Client: The target is a DUF2285 domain-containing protein from Acetobacteraceae.

Target sequence: MRPAPRTAHAPRFGSIAAAEPFRSAEEAWLWTMAALIARRDGARVTAGKGEKVRPCEPDDVIKCLDRLYRQRRIDLIHARVMRVWGERGAAPDPRHASERADHAQWREAMNRLEWPLRVKGIVA

Starting nanobody sequence: QLQLVESGGGLVQAGGSMRLSCAASRNIGSYEMGWHRQAPGKQRELVAKIEDERTDYADSVKGRFTISRDNTKNTVYLQMNSLKVEDTAVYYCAATHLFLGEYYWGQGTQVTVSS

Predicted complex (target, then binder):
Amino acid sequence: MRPAPRTAHAPRFGSIAAAEPFRSAEEAWLWTMAALIARRDGARVTAGKGEKVRPCEPDDVIKCLDRLYRQRRIDLIHARVMRVWGERGAAPDPRHASERADHAQWREAMNRLEWPLRVKGIVA
Amino acid sequence: QLQLVESGGGLVQAGGSMRLSCAASRNIGSYEMGWHRQAPGKQRELVAKIEDERTDYADSVKGRFTISRDNTKNTVYLQMNSLKVEDTAVYYCAATHLFLGEYYWGQGTQVTVSS
Repeated sequence: MRPAPRTAHAPRFGSIAAAEPFRSAEEAWLWTMAALIARRDGARVTAGKGEKVRPCEPDDVIKCLDRLYRQRRIDLIHARVMRVWGERGAAPDPRHASERADHAQWREAMNRLEWPLRVKGIVA
Repeated sequence: QLQLVESGGGLVQAGGSMRLSCAASRNIGSYEMGWHRQAPGKQRELVAKIEDERTDYADSVKGRFTISRDNTKNTVYLQMNSLKVEDTAVYYCAATHLFLGEYYWGQGTQVTVSS
């Protein structure tokens, strides 16, 4: 078996084989919330068969958000929307009137998170 | 992950004052910080919280307690004045990450107010 080619996004956690960046900040955030909820609930996170190897830990995404918040690029309204919908495991749906305002805030937050994650190789 | 260490508790006479400190292991700028207390046989209750510059207090401590923070030292304070015997409790520092809603707790510090 030949060695796997090195990806364009070098992993930061010692895995260099087949690490797959997220397609979007939204995918990265939903993944992060799921992983941290599992950790909070005491579930052991196992590398499940078929789960993608990611080029980061959930805490790396949180560090990007912490920086954005300190820089006033993301505010408390963004944070609340990200938390509420992150816990639900899905983005707000703009086709529902009751979710439309949250969706606008969610999209703004995801847009602002996108570049920092790309710089770190977390998002493609 | 985030570690919180309380200090400053002890024995104080009713009417007295005491300042509690809570040192955090990393930057607290993305956290709502708070103090809770638990008296024997009672549930833990919120005493005060601070988010950025906004503060909120339990009715039982308004006007007597002041929460503040020093972001350069990653430290939160609870200044307790006009202490009453009913303020006797273990006081816990708490932190809630703004994006996660996860709670982090210190080990607690005993405050005992004697009559």

Consultant: All the structures and binding effects here are computed predictions, with no experimental measurement behind them.

Client: Numbering each chain sequentially, the binder's Glu51 in CDR2 rests against target Leu76. With leucine in its place, does the binder attach better?

Consultant: Yes, it is predicted to attach far better, and this becomes the working design. Leu51 still meets target Leu76, and neighbouring Asp52 gains a hydrogen bond to target Tyr69. A hydrocarbon side chain probably suits this nonpolar spot better than a carboxylate, which is costly to pull out of water.

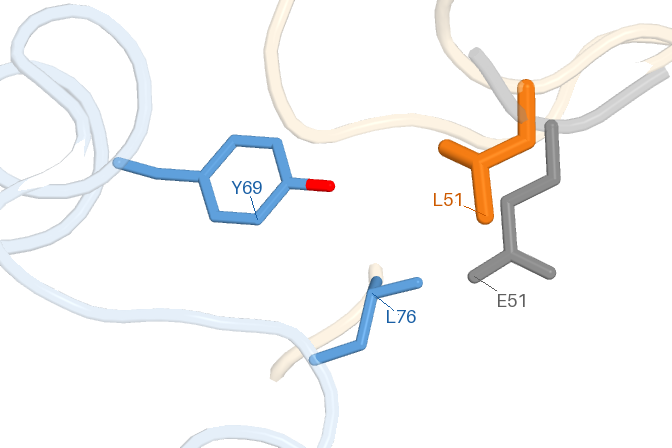
Leucine (orange) in place of binder Glu51 (gray), with target Tyr69 and Leu76 in blue. Throughout, dashed lines are the polar contacts of just the one model drawn; the text follows the consensus of the predictions, so the two can differ.

Client: Would you expect arginine in place of Leu51, against target Leu76, to help the binder engage?

Consultant: No, it should hinder engagement, so leucine stays. Arginine also reaches target Leu76, but presumably brings back the cost of holding a charge beside a nonpolar surface.

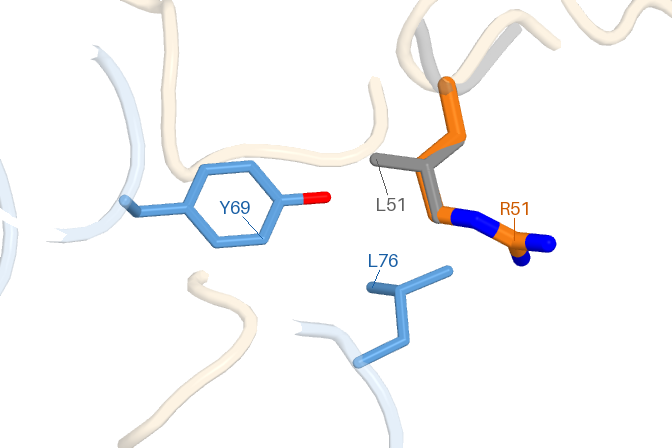
Arginine in place of binder Leu51, with target Tyr69 and Leu76.

Client: Take isoleucine in place of Leu51, on target Leu76, plus threonine in place of CDR3's Tyr103, which has no lasting target contact. Is that a poorer binder than the working design?

Consultant: No, it is a better binder in the predictions, and both mutations carry forward. Ile51 keeps the contact with target Leu76, while Thr103 stays off the interface. Isoleucine's branching may fit better, but neither mutation can be credited alone.

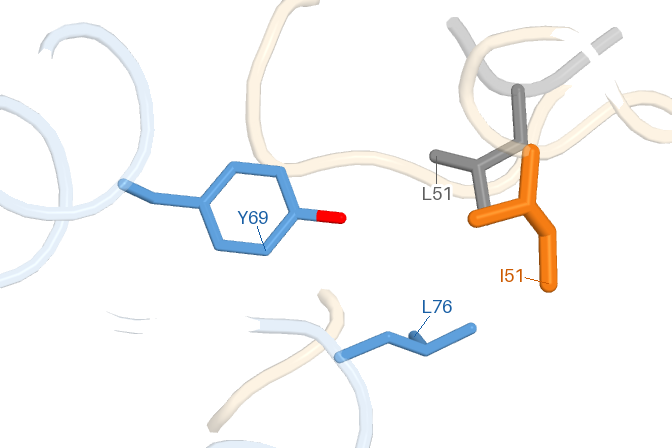
Isoleucine in place of binder Leu51, with target Tyr69 and Leu76.

Client: Ser30 in CDR1 lies against target Asp66 and hydrogen-bonds to it. Is binding enhanced by glycine in its place?

Consultant: No, predicted binding is diminished. Gly30 only grazes target Asp66 and Tyr69. Losing the hydroxyl that bonds to the carboxylate is the likely cost.

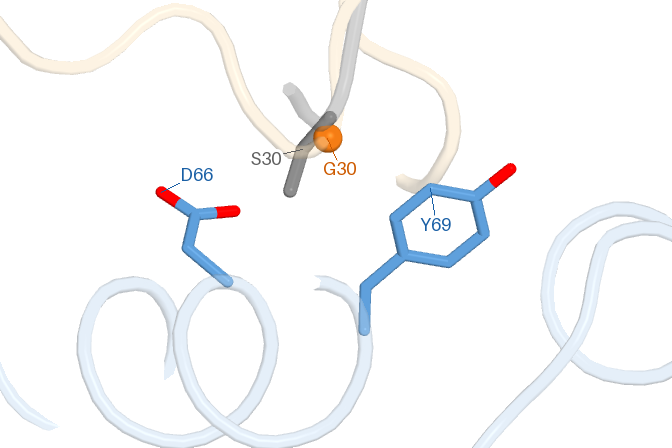
Glycine in place of binder Ser30, with target Asp66 and Tyr69.

Client: In CDR3, Leu98 touches target Tyr69 and Leu76, while Phe99 nestles among target Leu65, Tyr69, Ile74, Ala79 and Met82. How does tryptophan in place of each affect recognition?

Consultant: Recognition is predicted to suffer badly. Neither tryptophan can be placed reliably, so their contacts are unknown. The larger rings may overfill this mostly helical, nonpolar surface, though either mutation or both could be responsible.

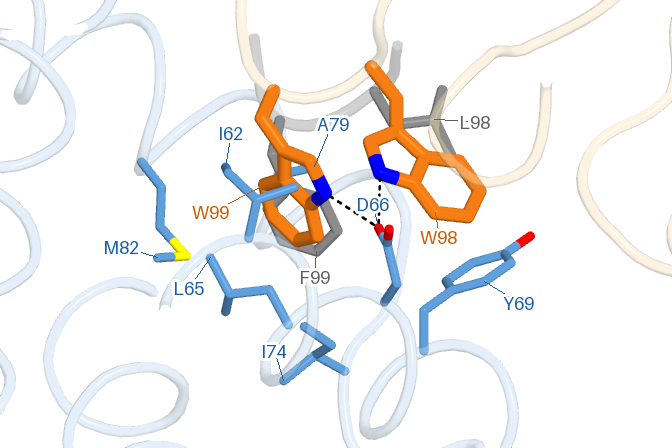
Tryptophan in place of binder Leu98 and Phe99, with target residues including Leu65, Tyr69, Ile74, Ala79 and Met82.

Client: How does leucine in place of Ser30, the binder's hydrogen-bond partner for target Asp66, stack up against the working design?

Consultant: Far behind it on predicted binding. Leu30 presses against target Asp66 and Tyr69 but offers no hydroxyl. Binder His97 also loses its hydrogen bond to that aspartate, and binder Phe99 trades contact with target Tyr69 for Trp29. The greasy bulk seems to deprive the carboxylate of both partners.

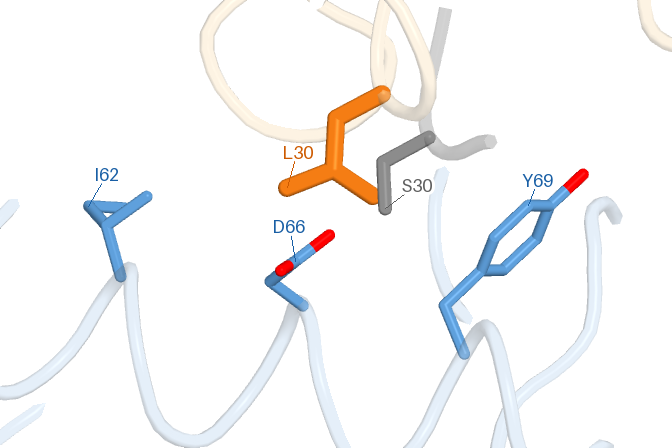
Leucine in place of binder Ser30, with target Ile62, Asp66 and Tyr69.

Client: With tyrosine in place of Ile51, which leans on target Leu76, does the binder attach better?

Consultant: No, it is predicted to attach much less well. Tyr51 still meets target Leu76, and the backbone of binder Leu98 gains a hydrogen bond to target Arg83, but binder Asp52 no longer rests against target Tyr69. The ring may be too large, shifting its neighbours.

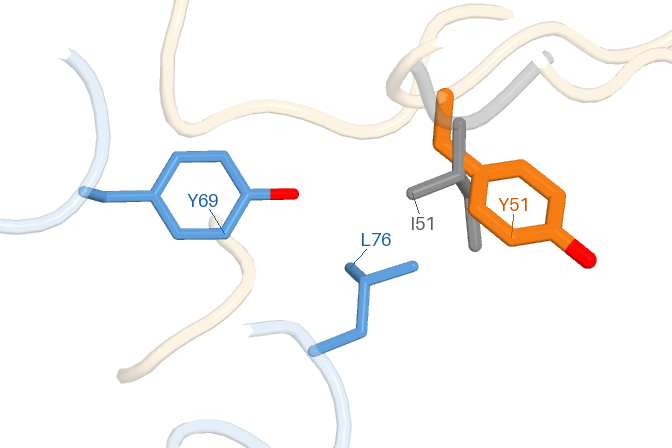
Tyrosine in place of binder Ile51, with target Tyr69 and Leu76.

Client: Binder Asp52 touches and hydrogen-bonds to target Tyr69. Would you expect phenylalanine in its place to help engagement?

Consultant: No, it should hinder engagement severely. Phe52 lies against target Tyr69 without the hydrogen bond. Binder Leu98 gains a backbone bond to target Arg83, and binder Phe99 reaches target Trp29, but these apparently cannot replace a polar partner for the tyrosine.

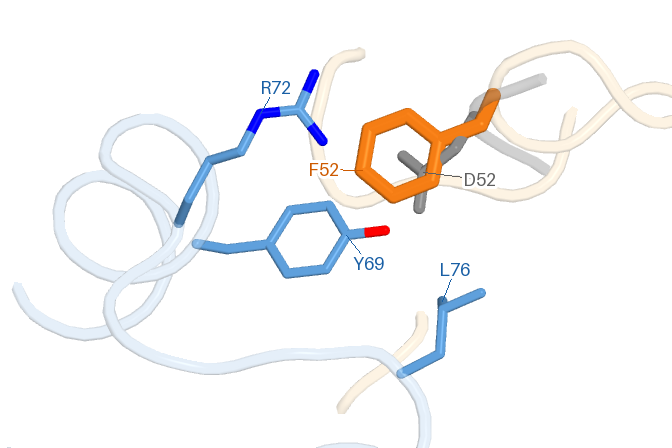
Phenylalanine in place of binder Asp52, with target Tyr69, Arg72 and Leu76.

Client: Is the variant with aspartate in place of Phe99, amid target Leu65, Tyr69, Ile74, Ala79 and Met82, a poorer binder?

Consultant: Yes, a far poorer one by prediction, with no trustworthy placement for Asp99. Swapping a large ring for a short, charged group probably leaves this hydrophobic pocket unfilled and makes burial expensive.

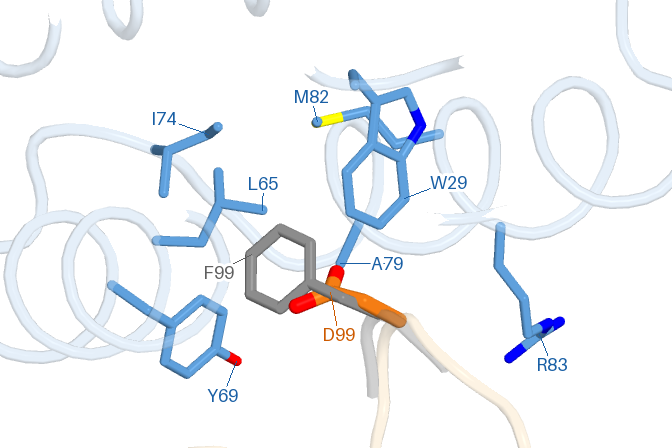
Aspartate in place of binder Phe99, laid onto the working design's pose, with target residues including Leu65, Tyr69, Ile74, Ala79 and Met82.

Client: Is binding enhanced by isoleucine in place of binder Leu98, which covers target Tyr69 and Leu76?

Consultant: No, computed binding is essentially unaltered, so leucine stays. Ile98 keeps both contacts and adds target Ala79. A nonpolar side chain of the same size seems to serve equally well.

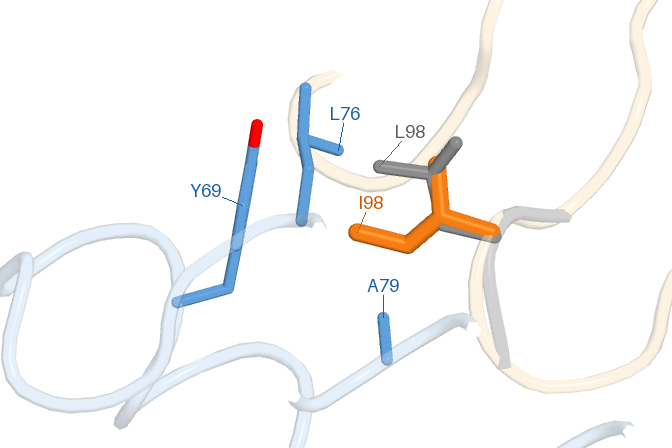
Isoleucine in place of binder Leu98, with target Tyr69, Leu76 and Ala79.

Client: What does glutamate in place of that same Leu98, on target Tyr69 and Leu76, do to recognition?

Consultant: Modelled recognition suffers greatly, and where Glu98 would sit is uncertain. Since leucine and isoleucine are both accepted, the likely trouble is a charge on a nonpolar patch.

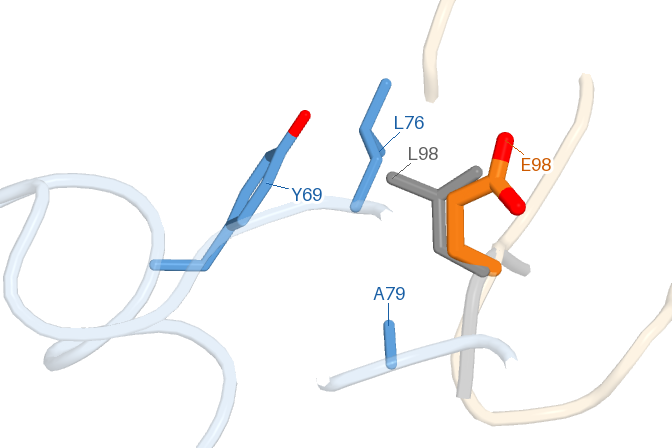
Glutamate in place of binder Leu98, with target Tyr69, Leu76 and Ala79.

Client: Leu100 in CDR3 contacts target Leu36 and Ile62. How does threonine in its place compare with the working design?

Consultant: Ahead of it on predicted binding, so Thr100 is kept. It holds both contacts and adds target Trp29 and Met33. Elsewhere in the binder, Arg26 gains a salt bridge to target Asp59, His97 meets target Ile62, and Phe99 meets target Trp29. The smaller side chain may let the binder settle closer.

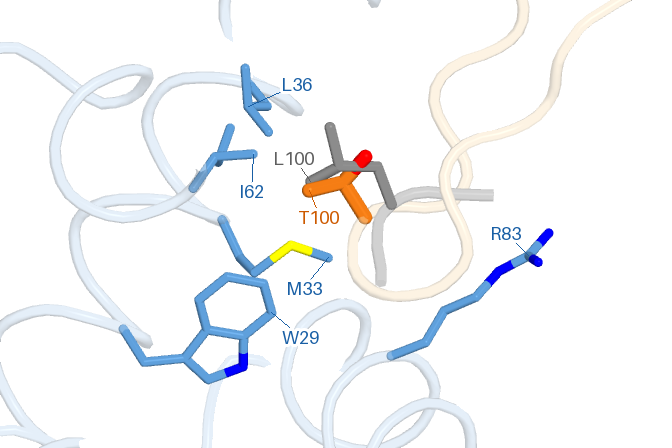
Threonine in place of binder Leu100, with target Trp29, Met33, Leu36, Ile62 and Arg83.

Client: With arginine in place of Asp52, which touches and hydrogen-bonds to target Tyr69, does the binder attach better?

Consultant: No, about as before in the predictions, so aspartate stays. Arg52 lies against target Tyr69, bonding to its side chain and backbone, and forms a salt bridge with target Asp75. It also presses on target Arg72, whose like charge may cancel the gains. Hydrogen bonding to the tyrosine seems to matter more than the sign of the charge.

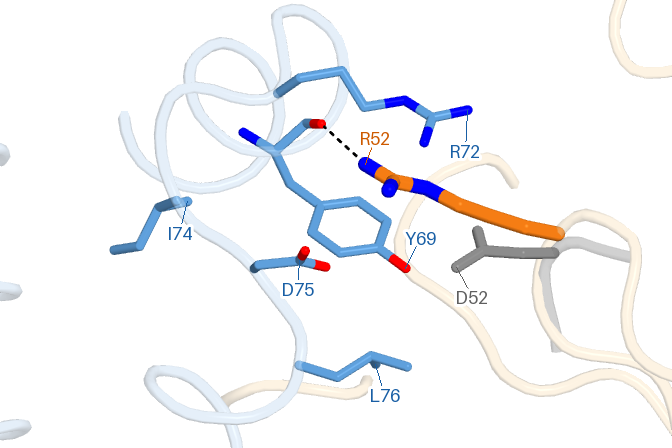
Arginine in place of binder Asp52, with target residues including Tyr69, Arg72 and Asp75.

Client: Thr96 in CDR3 only brushes target Arg83. Would you expect asparagine in its place to help?

Consultant: No, predicted engagement seems unaffected, and threonine remains. Asn96 hydrogen-bonds to target Arg83, but that may merely replace bonds both groups otherwise make with water.

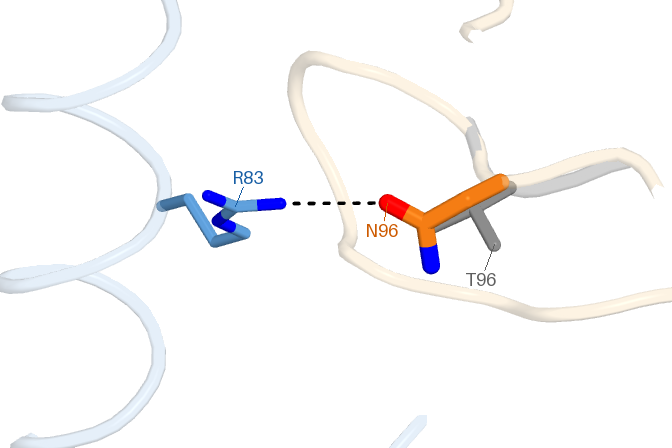
Asparagine in place of binder Thr96, with target Arg83.

Client: Gly29 in CDR1 hardly reaches target Tyr69. Does isoleucine in its place make a poorer binder?

Consultant: No, an equivalent one as modelled, and it is not adopted. Ile29 rests on target Arg70, a contact perhaps too peripheral to add much.

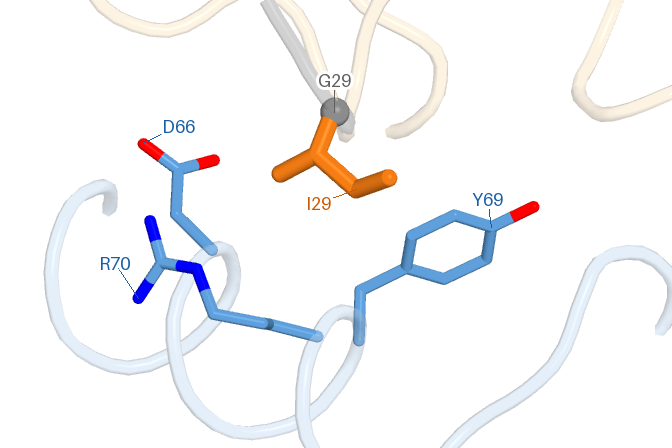
Isoleucine in place of binder Gly29, with target Asp66, Tyr69 and Arg70.

Client: Is binding enhanced by serine in place of binder Gly29, with its faint contact to target Tyr69?

Consultant: No, it is predicted to be essentially unaltered. Ser29 also meets target Arg70, and a small polar group appears no more useful there than a nonpolar one.

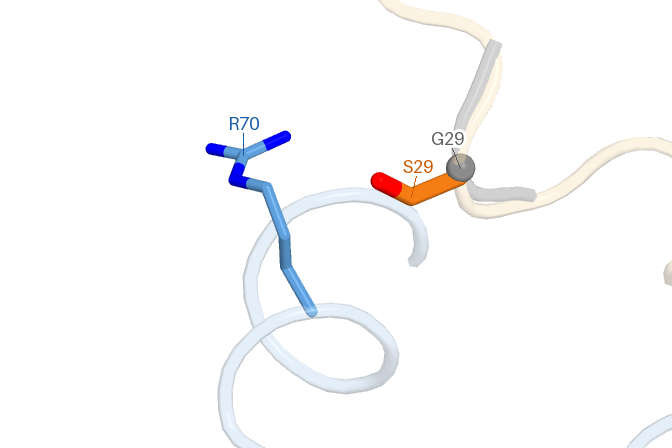
Serine in place of binder Gly29, with target Arg70.

Client: And how does tyrosine in place of binder Gly29, just skimming target Tyr69, affect recognition?

Consultant: Computed recognition looks essentially the same, so glycine stays. The new ring lies against target Arg70. Such different side chains faring alike suggests spare room here and little to gain.

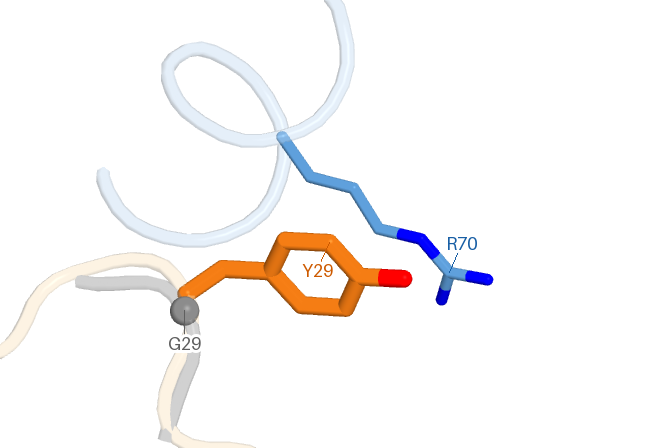
Tyrosine in place of binder Gly29, with target Arg70.

Client: Glu102 in CDR3 touches target Leu36 in the working design. How does glycine in its place stack up?

Consultant: Roughly level on predicted binding, and glutamate is retained. Gly102 has no persistent target contact, which suggests that the lost one contributes little.

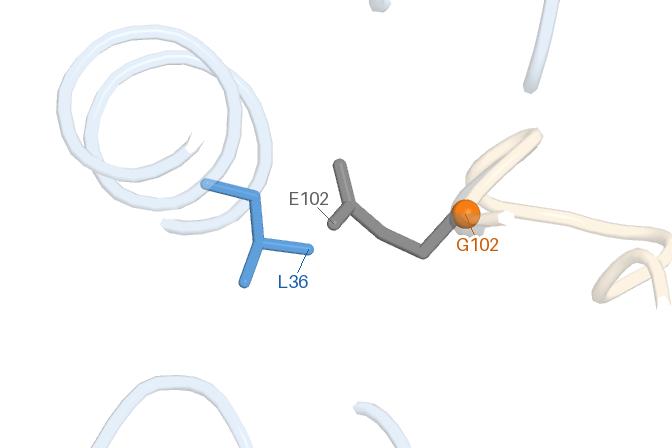
Glycine in place of binder Glu102, with target Leu36.

Client: Binder Thr100 contacts target Trp29, Met33, Leu36 and Ile62, while binder Gly101 grazes target Arg83. With phenylalanine in place of Thr100 and tyrosine in place of Gly101, does it attach better?

Consultant: No, it is predicted to attach less well. Phe100 keeps only target Met33 and Leu36, while Tyr101 lies against target Arg83 and makes a backbone hydrogen bond to target Arg40. Binder Arg26 loses its salt bridge to target Asp59, and binder Glu102 leaves target Leu36. Added bulk may push the loop outward, though the two mutations' effects cannot be separated.

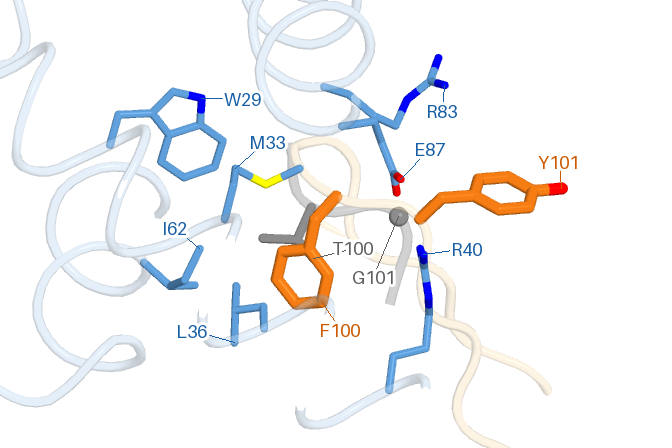
Phenylalanine in place of binder Thr100 and tyrosine in place of Gly101, with target residues including Met33, Leu36, Arg40 and Arg83.

Client: Which design comes out best overall?

Consultant: The one with isoleucine in place of Glu51 and threonine in place of both Leu100 and Tyr103. It is predicted to bind far better than the start, and its interface is modelled with confidence.

Final sequence: QLQLVESGGGLVQAGGSMRLSCAASRNIGSYEMGWHRQAPGKQRELVAKIIDERTDYADSVKGRFTISRDNTKNTVYLQMNSLKVEDTAVYYCAATHLFTGETYWGQGTQVTVSS

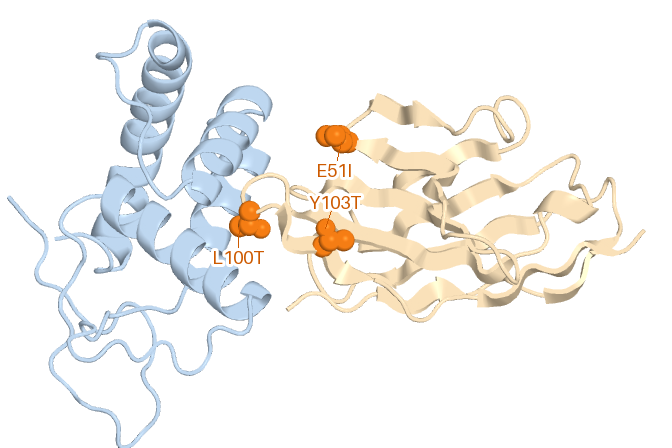
The whole final complex, with the target pale blue, the binder pale orange and the side chains that differ from the start as orange spheres.

Client: So what does this target want from a binder?

Consultant: The predictions favor a nonpolar core of well-matched size. Binder Phe99 fills the pocket lined by target Trp29, Leu65, Tyr69, Ile74, Ala79 and Met82, while leucine or isoleucine at binder positions 51 and 98 covers target Leu76. At position 100, compact threonine is preferred to leucine against target Trp29, Met33, Leu36 and Ile62.

Around that core they favor polar partners: binder Ser30 and His97 for target Asp66, and a hydrogen-bonding residue at position 52, aspartate or arginine, for target Tyr69. Binder Arg26 adds a salt bridge to target Asp59, although no variant tests it or His97 directly.

They argue against charge at binder positions 51, 98 and 99, tyrosine at 51, phenylalanine at 52, and giving up the hydroxyl at 30. Paired tryptophans at 98 and 99 and paired aromatic rings at 100 and 101 also fare poorly. The mutations at 29, 96 and 102 hardly move predicted binding, so an extra contact is not by itself a reason to keep a change.